Side-chain substitutions in a minibinder directed at RaiA

The starting design was an 83-residue helical minibinder that laid its second and third helices against a highly charged helical face of the ribosome-associated translation inhibitor RaiA from a Gemmatimonadota bacterium. All structures and outcomes described here were computed predictions, not laboratory measurements.

Target sequence: MKVEIVARHCELDDALREKAESIVDRWPRYDSSASHARLAFDVQGSSHTVDAQVWRDRHEPVAAKGEGGDFRAALDEVDERIRRILRKDKQKRSKHQTEPADFPG

Starting binder sequence: QSEEERERARLRYAYRYAKRRLKYLARLAARARSRRARRRYKYRAYDVKDAFYEYVDEYLEENDEADEYEDEIYELLQAVIRQ

Predicted starting complex, target first:
């Protein structure tokens, strides 16, 4: 999966960048159509944010934002939100495609 | 016991282990007397959450029970982080 990392008003150390890449690489497990992601890191005062956009083949992109007192907290929150969106979309598609079958009894 | 039952039992054990560690880390973070100590407990909590998520992702197919446990582990992580 391809990832673009953007830093605004901040600099990201290698460890945080590597963690972000590792997190993004897990997202296709929840939706295999996910192909590209962009993470925008920003800080204003003590408020750290990560804005994530995830593009998918033949599906609408998903987006979420995380916030915290440091970038790891913000990154973890955005990961959780993206994971929940991807799971819900996949479950919704699977449930919609699964028509009621005739059941004996 | 069936393989599915054994897999669920292993998942519940992993969840309970992660939960106990996060509750302990929350107590340590709440009692920490320095920012460095508190930060260390927070990093350990991230490691606990990451290990549990990795277990689910590497060893389990899509599983609604695991999704619920992941959500609960995330909430427990927040209890440490907010200290």
């Amino acid at each position: 999966m391809k990832v673009e990392i953007v830093a605004r008003h901040c600099e990201l150390d290698d460890a945080l960048r590597e963690k972000a890449e590792s997190i993004v690489d897990r997202w296709p497990r929840y939706d295999s159509s996910a192909s590209h992601a962009r993470l925008a890191f920003d800080v204003q005062g003590s408020s750290h944010t990560v804005d994530a956009q995830v593009w998918r083949d033949r599906h609408e992109p998903v987006a979420a934002k995380g916030e915290g007192g440091d970038f790891r907290a913000a990154l973890d929150e955005v990961d959780e939100r993206i994971r929940r969106i991807l799971r819900k979309d996949k479950q919704k598609r699977s449930k919609h495609q699964t028509e009621p079958a005739d059941f004996p009894g | 016991q069936s393989e599915e039952e054994r897999e669920r039992a292993r998942l519940r054990y992993a969840y309970r282990y992660a939960k106990r560690r996060l509750k302990y880390l929350a107590r340590l973070a709440a009692r920490a007397r320095s920012r460095r100590a508190r930060r260390r407990y927070k990093y350990r909590a991230y490691d606990v959450k990451d290990a549990f998520y990795e277990y689910v992702d590497e060893y389990l197919e899509e599983n609604d029970e695991a999704d619920e446990y992941e959500d609960e582990i995330y909430e427990l992580l927040q209890a440490v982080i907010r200290q």

On the binder's second helix, Y46 rested against target R72 and D76, K49 paired with target D76, and D50 formed salt bridges with target K19 and R72. Binder Y53 and D57 both met target R26, with Y53 also hydrogen-bonding to target R83. On the third helix, D67, E70 and D71 faced target R87, R83 and R84, respectively, while Y74 lay across target D76, E77 and E80. Each round introduced substitutions into the best binder so far, termed the parent sequence, and was judged against it.

Round 1 combined D50Q with L77E. D50 had bridged target K19 and R72, while L77 had grazed target D76. The variant was predicted to bind far more weakly and was discarded. No reliable pose emerged. Removing an acid from a basic site and adding one beside an aspartate could each have been unfavorable.

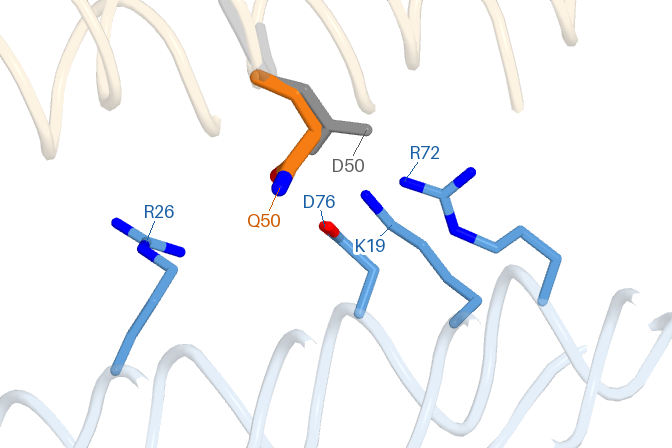
D50Q is shown near target K19, R26, R72 and D76, with the variant laid onto the parent's pose, the old side chain gray, the new one orange and target residues blue. Dashes in these pictures mark polar contacts in a single prediction; only those that persist from model to model count as bonds in the text.

Round 2 replaced the same bridging aspartate through D50W and added Q78H at a position without stable target contact. Predicted binding was weaker, so the parent sequence stood. W50 lay against target K19, I23, R72, L75 and D76, and binder Y43 reached target D70. The broader contact may not have repaid the lost salt bridges, although Q78H was not tested separately.

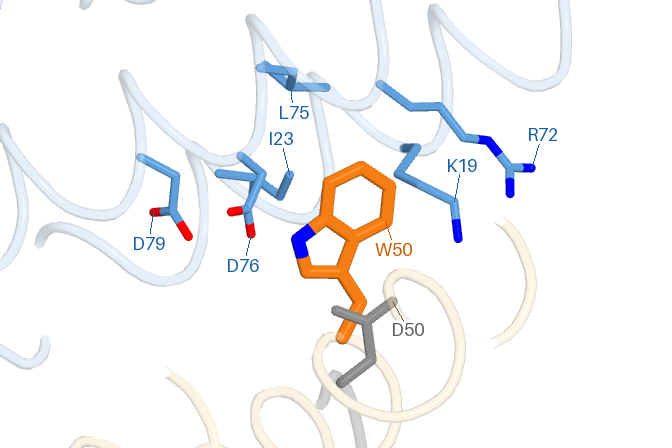
D50W is shown among target K19, I23, R72, L75, D76 and D79.

Round 3 introduced K49R and Y74W. K49 had paired with target D76 close to target R72, and Y74 had covered target D76, E77 and E80. This variant was predicted to bind much more weakly and was dropped. It could not be placed reliably on the target, leaving open whether either larger side chain had crowded the interface.

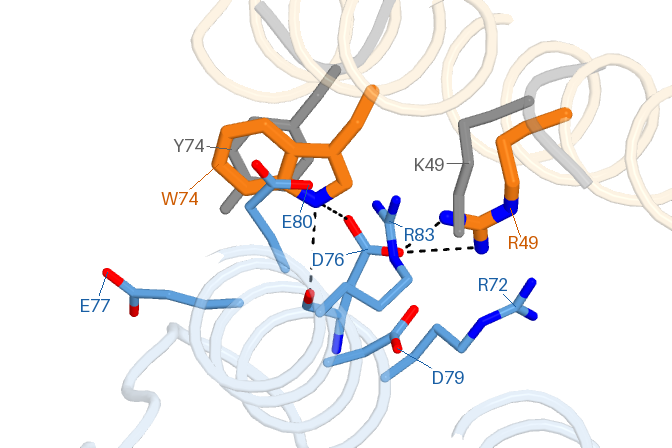
Y74W and K49R are shown with target R72, D76, E77, D79, E80 and R83.

Round 4 tested D67Y alone, where the aspartate had rested against target R87. Predicted binding was essentially unchanged, and the parent sequence was kept. Y67 touched both target Y30 and R87, binder L60 met target Y30, and binder D57 paired with target R83, while binder Y53 left target R26. The added contacts apparently brought no net benefit.

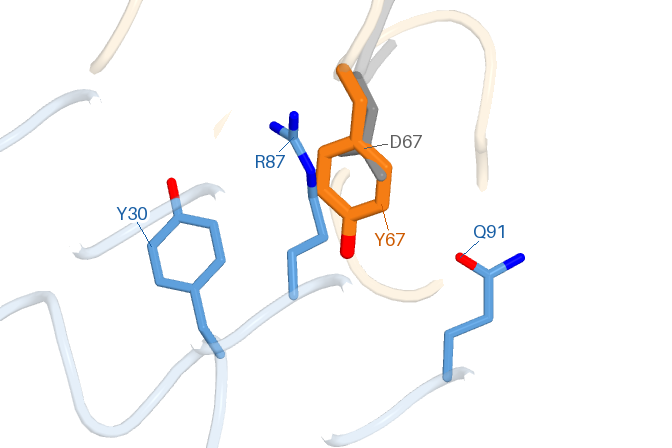
D67Y is shown beside target Y30, R87 and Q91.

Round 5 repeated D67Y beside target R87 and added E62D at a loop residue that had brushed target K90. The pair made no appreciable difference to predicted binding and was not retained. Y67 again reached target Y30, and D62 formed a salt bridge with target K90. Exposed ion pairs often contribute little because water competes for both partners.

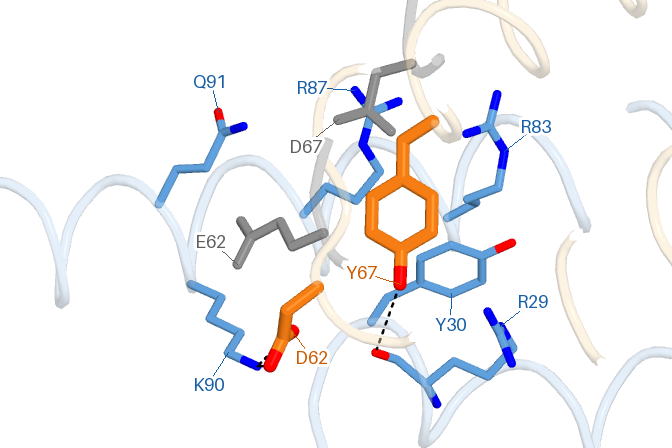
D67Y and E62D are shown with target R29, Y30, R83, R87, K90 and Q91.

Round 6 combined K42R, D67Y, E70L and Q78K. D67 had touched target R87 and E70 had paired with target R83, whereas K42 and Q78 had no stable partners. The variant was predicted to bind more tightly and became the parent sequence. Y67 lay against target Y30 and R87, and L70 grazed target Y30. Binder K49, D57 and L60 gained contacts with target D79, R83 and Y30, respectively. Since D67Y alone had been neutral, the gain appeared to require another substitution; L70 may have provided a less polar setting around target Y30, but it was not isolated.

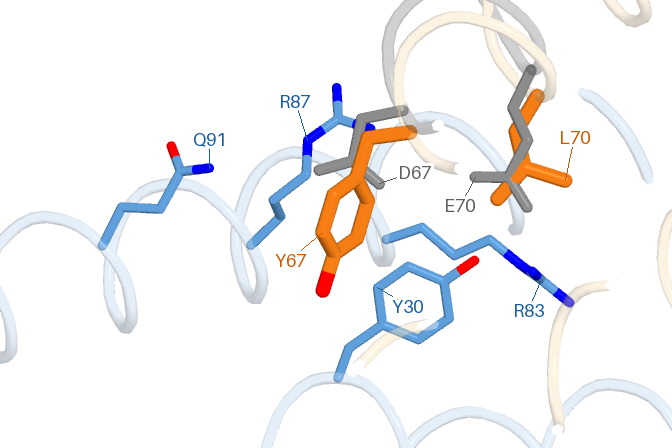
D67Y and E70L are shown near target Y30, R83, R87 and Q91.

Round 7 made L60Y at the loop leucine that now rested on target Y30. Predicted binding tightened, and the substitution was carried forward. Y60 itself held no stable target contact, while binder E62 gained a salt bridge with target K90 and binder K49 lost its bridge to target D79. The benefit may therefore have been indirect, through a shift in the loop.

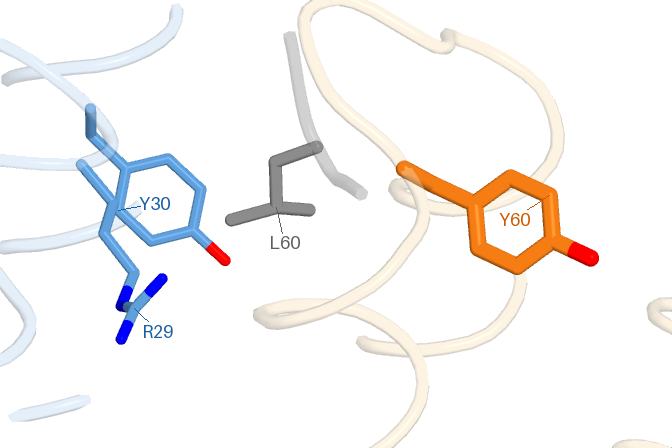
L60Y is shown with target R29 and Y30.

Round 8 introduced L77A, shortening a side chain that only skimmed target D76. The variant was predicted to bind more weakly and was set aside. A77 had no persistent partner, and binder I81 lost contact with target A73. The leucine's bulk probably helped seat the end of the third helix.

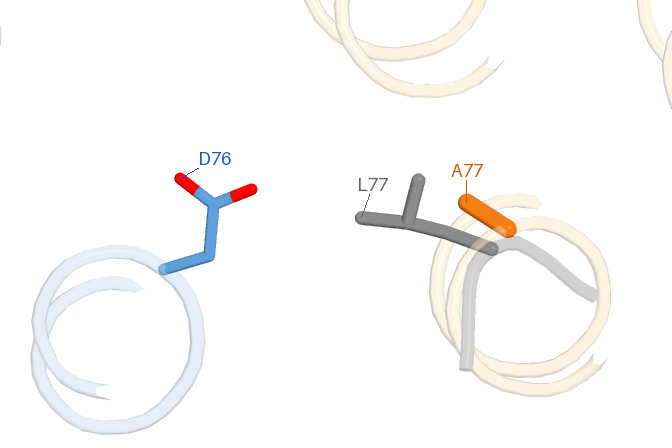
L77A is shown beside target D76.

Round 9 tested D71E, where the aspartate had bridged target R84 and R87 near target E80. Binding was predicted to stay about the same, and the aspartate was kept. E71 retained the bridge to target R87 but not to R84, and binder Y46 lost contact with target D76. Either acid thus seemed acceptable here.

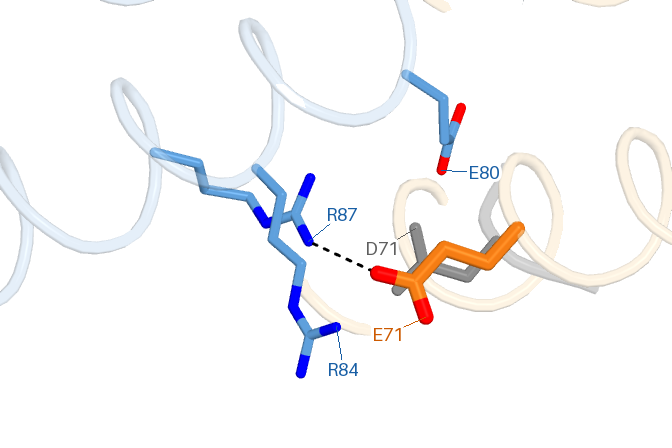
D71E is shown with target E80, R84 and R87.

Round 10 paired E61D with Y74H. E61 had lightly touched target R29, and Y74 had spanned target D76, E77 and E80. With predicted binding little altered, the parent sequence remained. D61 paired with target K90, H74 hydrogen-bonded to target D76 while resting on E80, and binder I81 left target A73. The new polar contacts may have offset the smaller ring's reduced coverage.

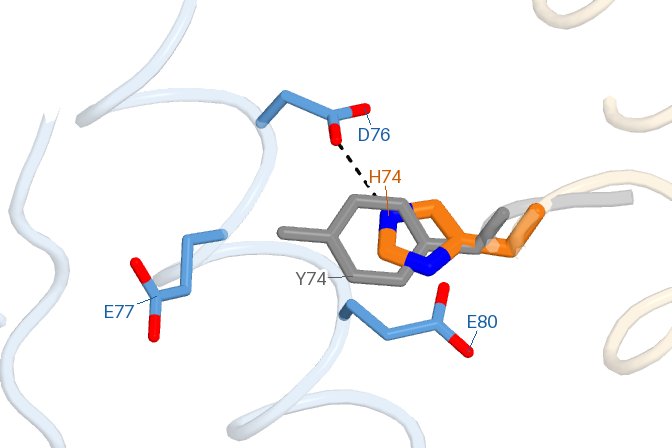
Y74H is shown against target D76, E77 and E80.

Round 11 combined E62L, D71E, Y74Q and L77K. E62 had paired with target K90 and D71 with target R84 and R87, while Y74 had covered the target's acidic patch and L77 had skimmed its edge. The combination was predicted to bind more weakly and was not kept. L62 met target Y30, Q74 hydrogen-bonded to target D76 and E80, and K77 paired with target D76, but E71 had no stable partner. The lost ring and salt bridges plausibly outweighed these gains, though no single substitution could be blamed.

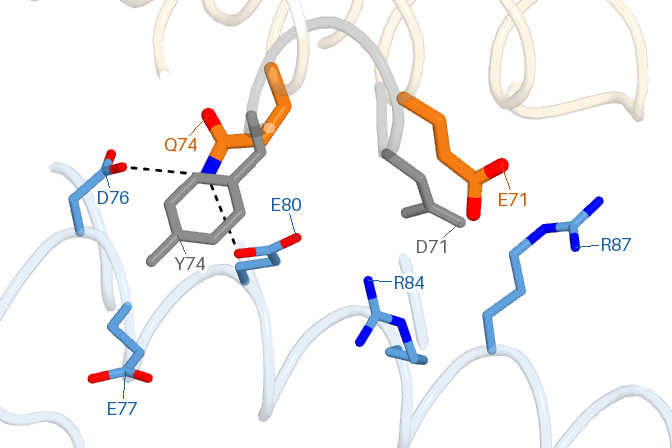
Y74Q and D71E are shown with target D76, E77, E80, R84 and R87.

Round 12 introduced Y43N and D64T. Y43 had lacked stable target contact, and D64 had only brushed target Q91. Tighter binding was predicted, and both entered the parent sequence. Neither new residue engaged the target consistently, so the contacts did not explain the gain.

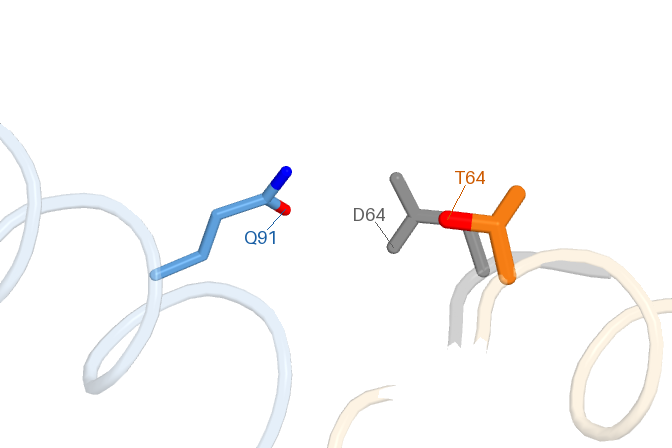
D64T is shown near target Q91.

Round 13 made Y53N, E54L, D57E and E61D. In this parent sequence, Y53 lay against target E80 and R83 and hydrogen-bonded to the former, E54 paired with target R26, D57 engaged target R26, R29, Y30 and R83, and E61 grazed target K90. Predicted binding was far weaker, and the set was rejected. N53 hydrogen-bonded to target R83, L54 scarcely reached target R26, and D61 had no stable partner. E57 contacted target R26, R29 and Y30 but lost R83. Losses of aromatic packing and charge pairing may both have contributed.

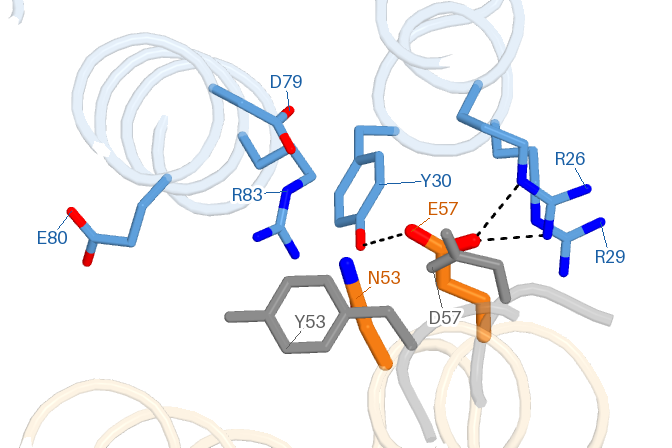
D57E and Y53N are shown with target R26, R29, Y30, D79, E80 and R83.

Round 14 changed only the tyrosine lying on target E80 and R83, through Y53T. The variant was predicted to bind far more weakly, so Y53 stayed. T53 made only glancing contact with target R26 and R83. Threonine was probably too short to replace either the ring's packing or its hydrogen bond to target E80.

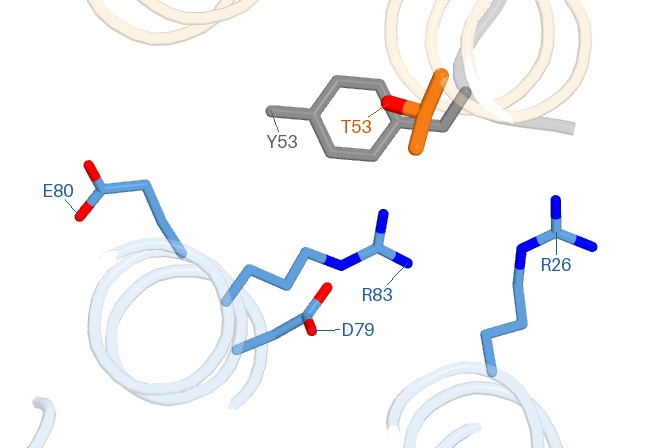
Y53T is shown among target R26, D79, E80 and R83.

Round 15 combined Y46S and Y74F, at tyrosines resting on target R72 and on the target's acidic patch, respectively. Predicted binding weakened, and neither was adopted. S46 hydrogen-bonded to target R72 and D76, F74 preserved the tyrosine's packing, and binder D47 paired with target R72, while binder K49 came near the like charge of target K19. Loss of either the ring at position 46 or the hydroxyl at position 74 could have been responsible.

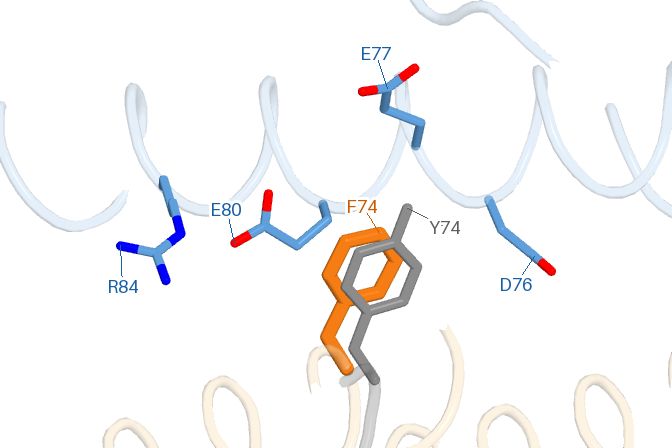
Y74F is shown with target D76, E77, E80 and R84.

Round 16 paired Y74F, over the same acidic patch, with N63Y at a loop position lacking stable target contact. This variant was predicted to bind much more weakly and was discarded. F74 again kept its packing and Y63 found no partner, but binder E62 lost its bridge to target K90. A disturbed loop was one possible cause, although the recurrence of Y74F left the missing hydroxyl under suspicion too.

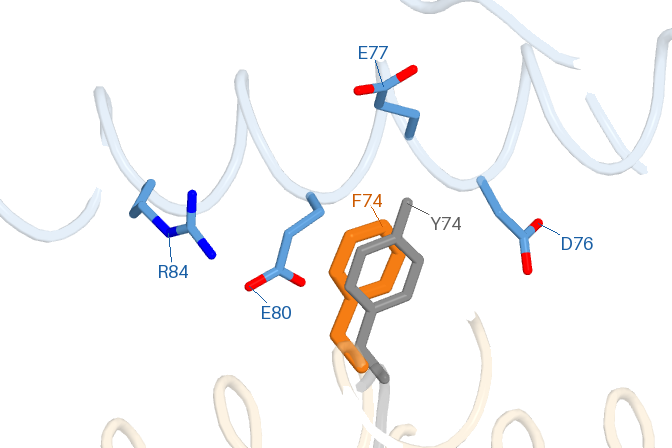
Y74F is shown beside target D76, E77, E80 and R84.

Round 17 combined Y53T, at the tyrosine contacting target E80 and R83, with N63Y at the unengaged loop position. Far weaker binding was predicted, leaving the parent sequence in place. T53 hardly reached target R83, and the bridges from binder D57 to target R26 and from binder E62 to target K90 disappeared. Y53T alone had already caused a large loss, but the broken E62 bridge in both N63Y variants suggested an additional effect on the loop.

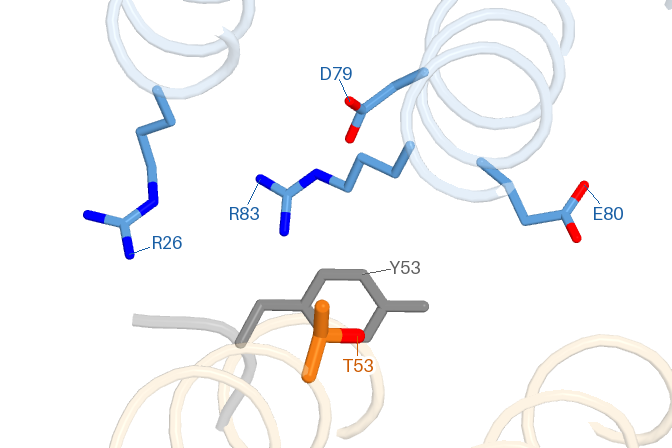
Y53T is shown with target R26, D79, E80 and R83.

Round 18 tested L70R, where the leucine had lightly touched target Y30, E80 and R83. The variant was predicted to bind more weakly, and leucine was retained. R70 hydrogen-bonded to target Y30 but placed its positive charge beside target R83, a repulsion that probably outweighed the new bond.

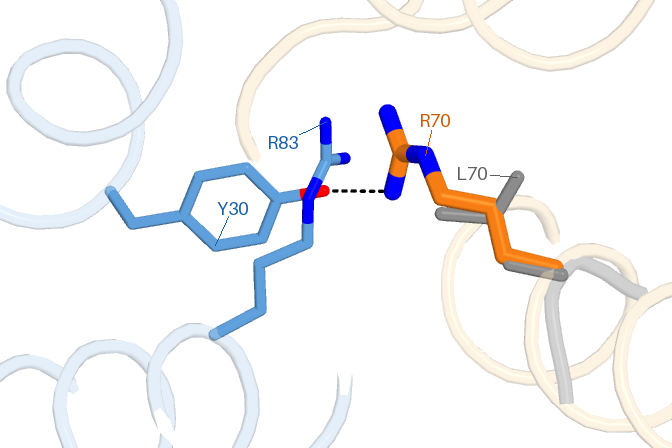
L70R is shown beside target Y30 and R83.

Round 19 introduced R10L and R39V on the first and second helices, where neither arginine had stable target contact. Predicted binding was about the same, and the parent sequence was kept. The replacements also had no persistent partners, consistent with positions outside the interface.

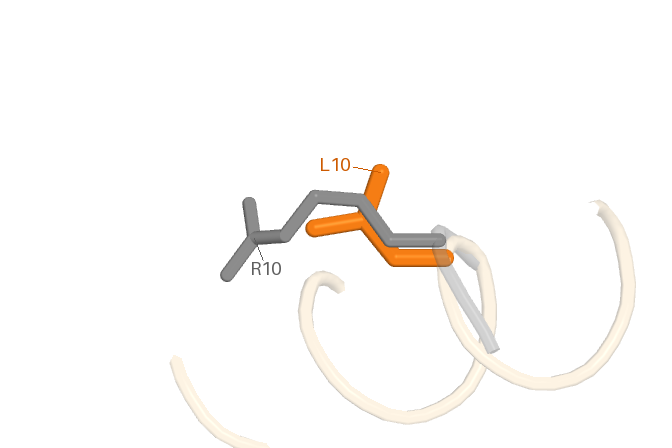
R10L is shown with no target residue close enough to be drawn.

The best design overall was that of round 12, which carried K42R, Y43N, L60Y, D64T, D67Y, E70L and Q78K. It was predicted to bind far more tightly than the starting design, and its interface was modelled with confidence.

Final binder sequence: QSEEERERARLRYAYRYAKRRLKYLARLAARARSRRARRRYRNRAYDVKDAFYEYVDEYYEENTEAYEYLDEIYELLKAVIRQ

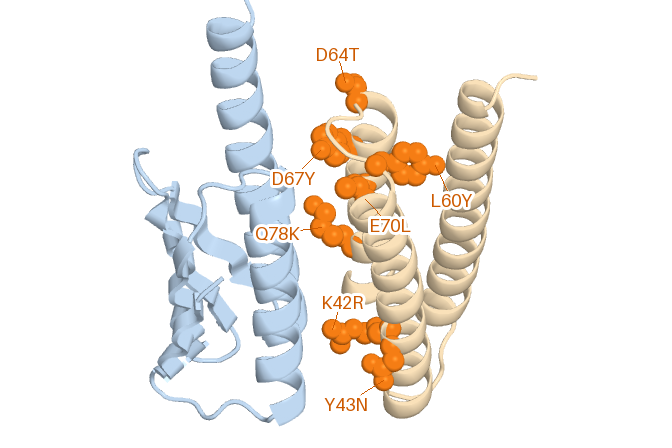
The final complex is shown with the target pale blue, the binder pale orange and the side chains that differ from the start as orange spheres.

Taken together, the predictions favored a binder that laid aromatic rings across RaiA's charged side chains and placed acids opposite its basic residues. The clearest case was binder Y53, on target E80 and R83, where threonine alone caused a large loss. Binder Y46 covered target R72, Y67 covered target Y30 and R87, and Y74 covered target D76, E77 and E80. Position 74 accepted histidine in one combination, whereas variants with tryptophan, glutamine or phenylalanine fared worse, always alongside other substitutions. Among the binder's acids, D50 paired with target K19 and R72, E54 with target R26, D57 with target R26 and R83, E62 with target K90, and D71, where glutamate also served, with target R84 and R87. Binder R42 and K49 supplied positive partners for target D70 and D76, respectively.

At the margins, the predictions favored leucine at binder positions 70 and 77, tyrosine at 60, and N43 together with T64, despite little direct contact. They disfavored shortening Y53 or L77 and placing a positive charge beside target R83, and, less certainly, removing the acid at binder position 50 or introducing tyrosine at 63. Additional contacts alone were a poor guide to tighter predicted binding, particularly when they came at the expense of an established ring or salt bridge.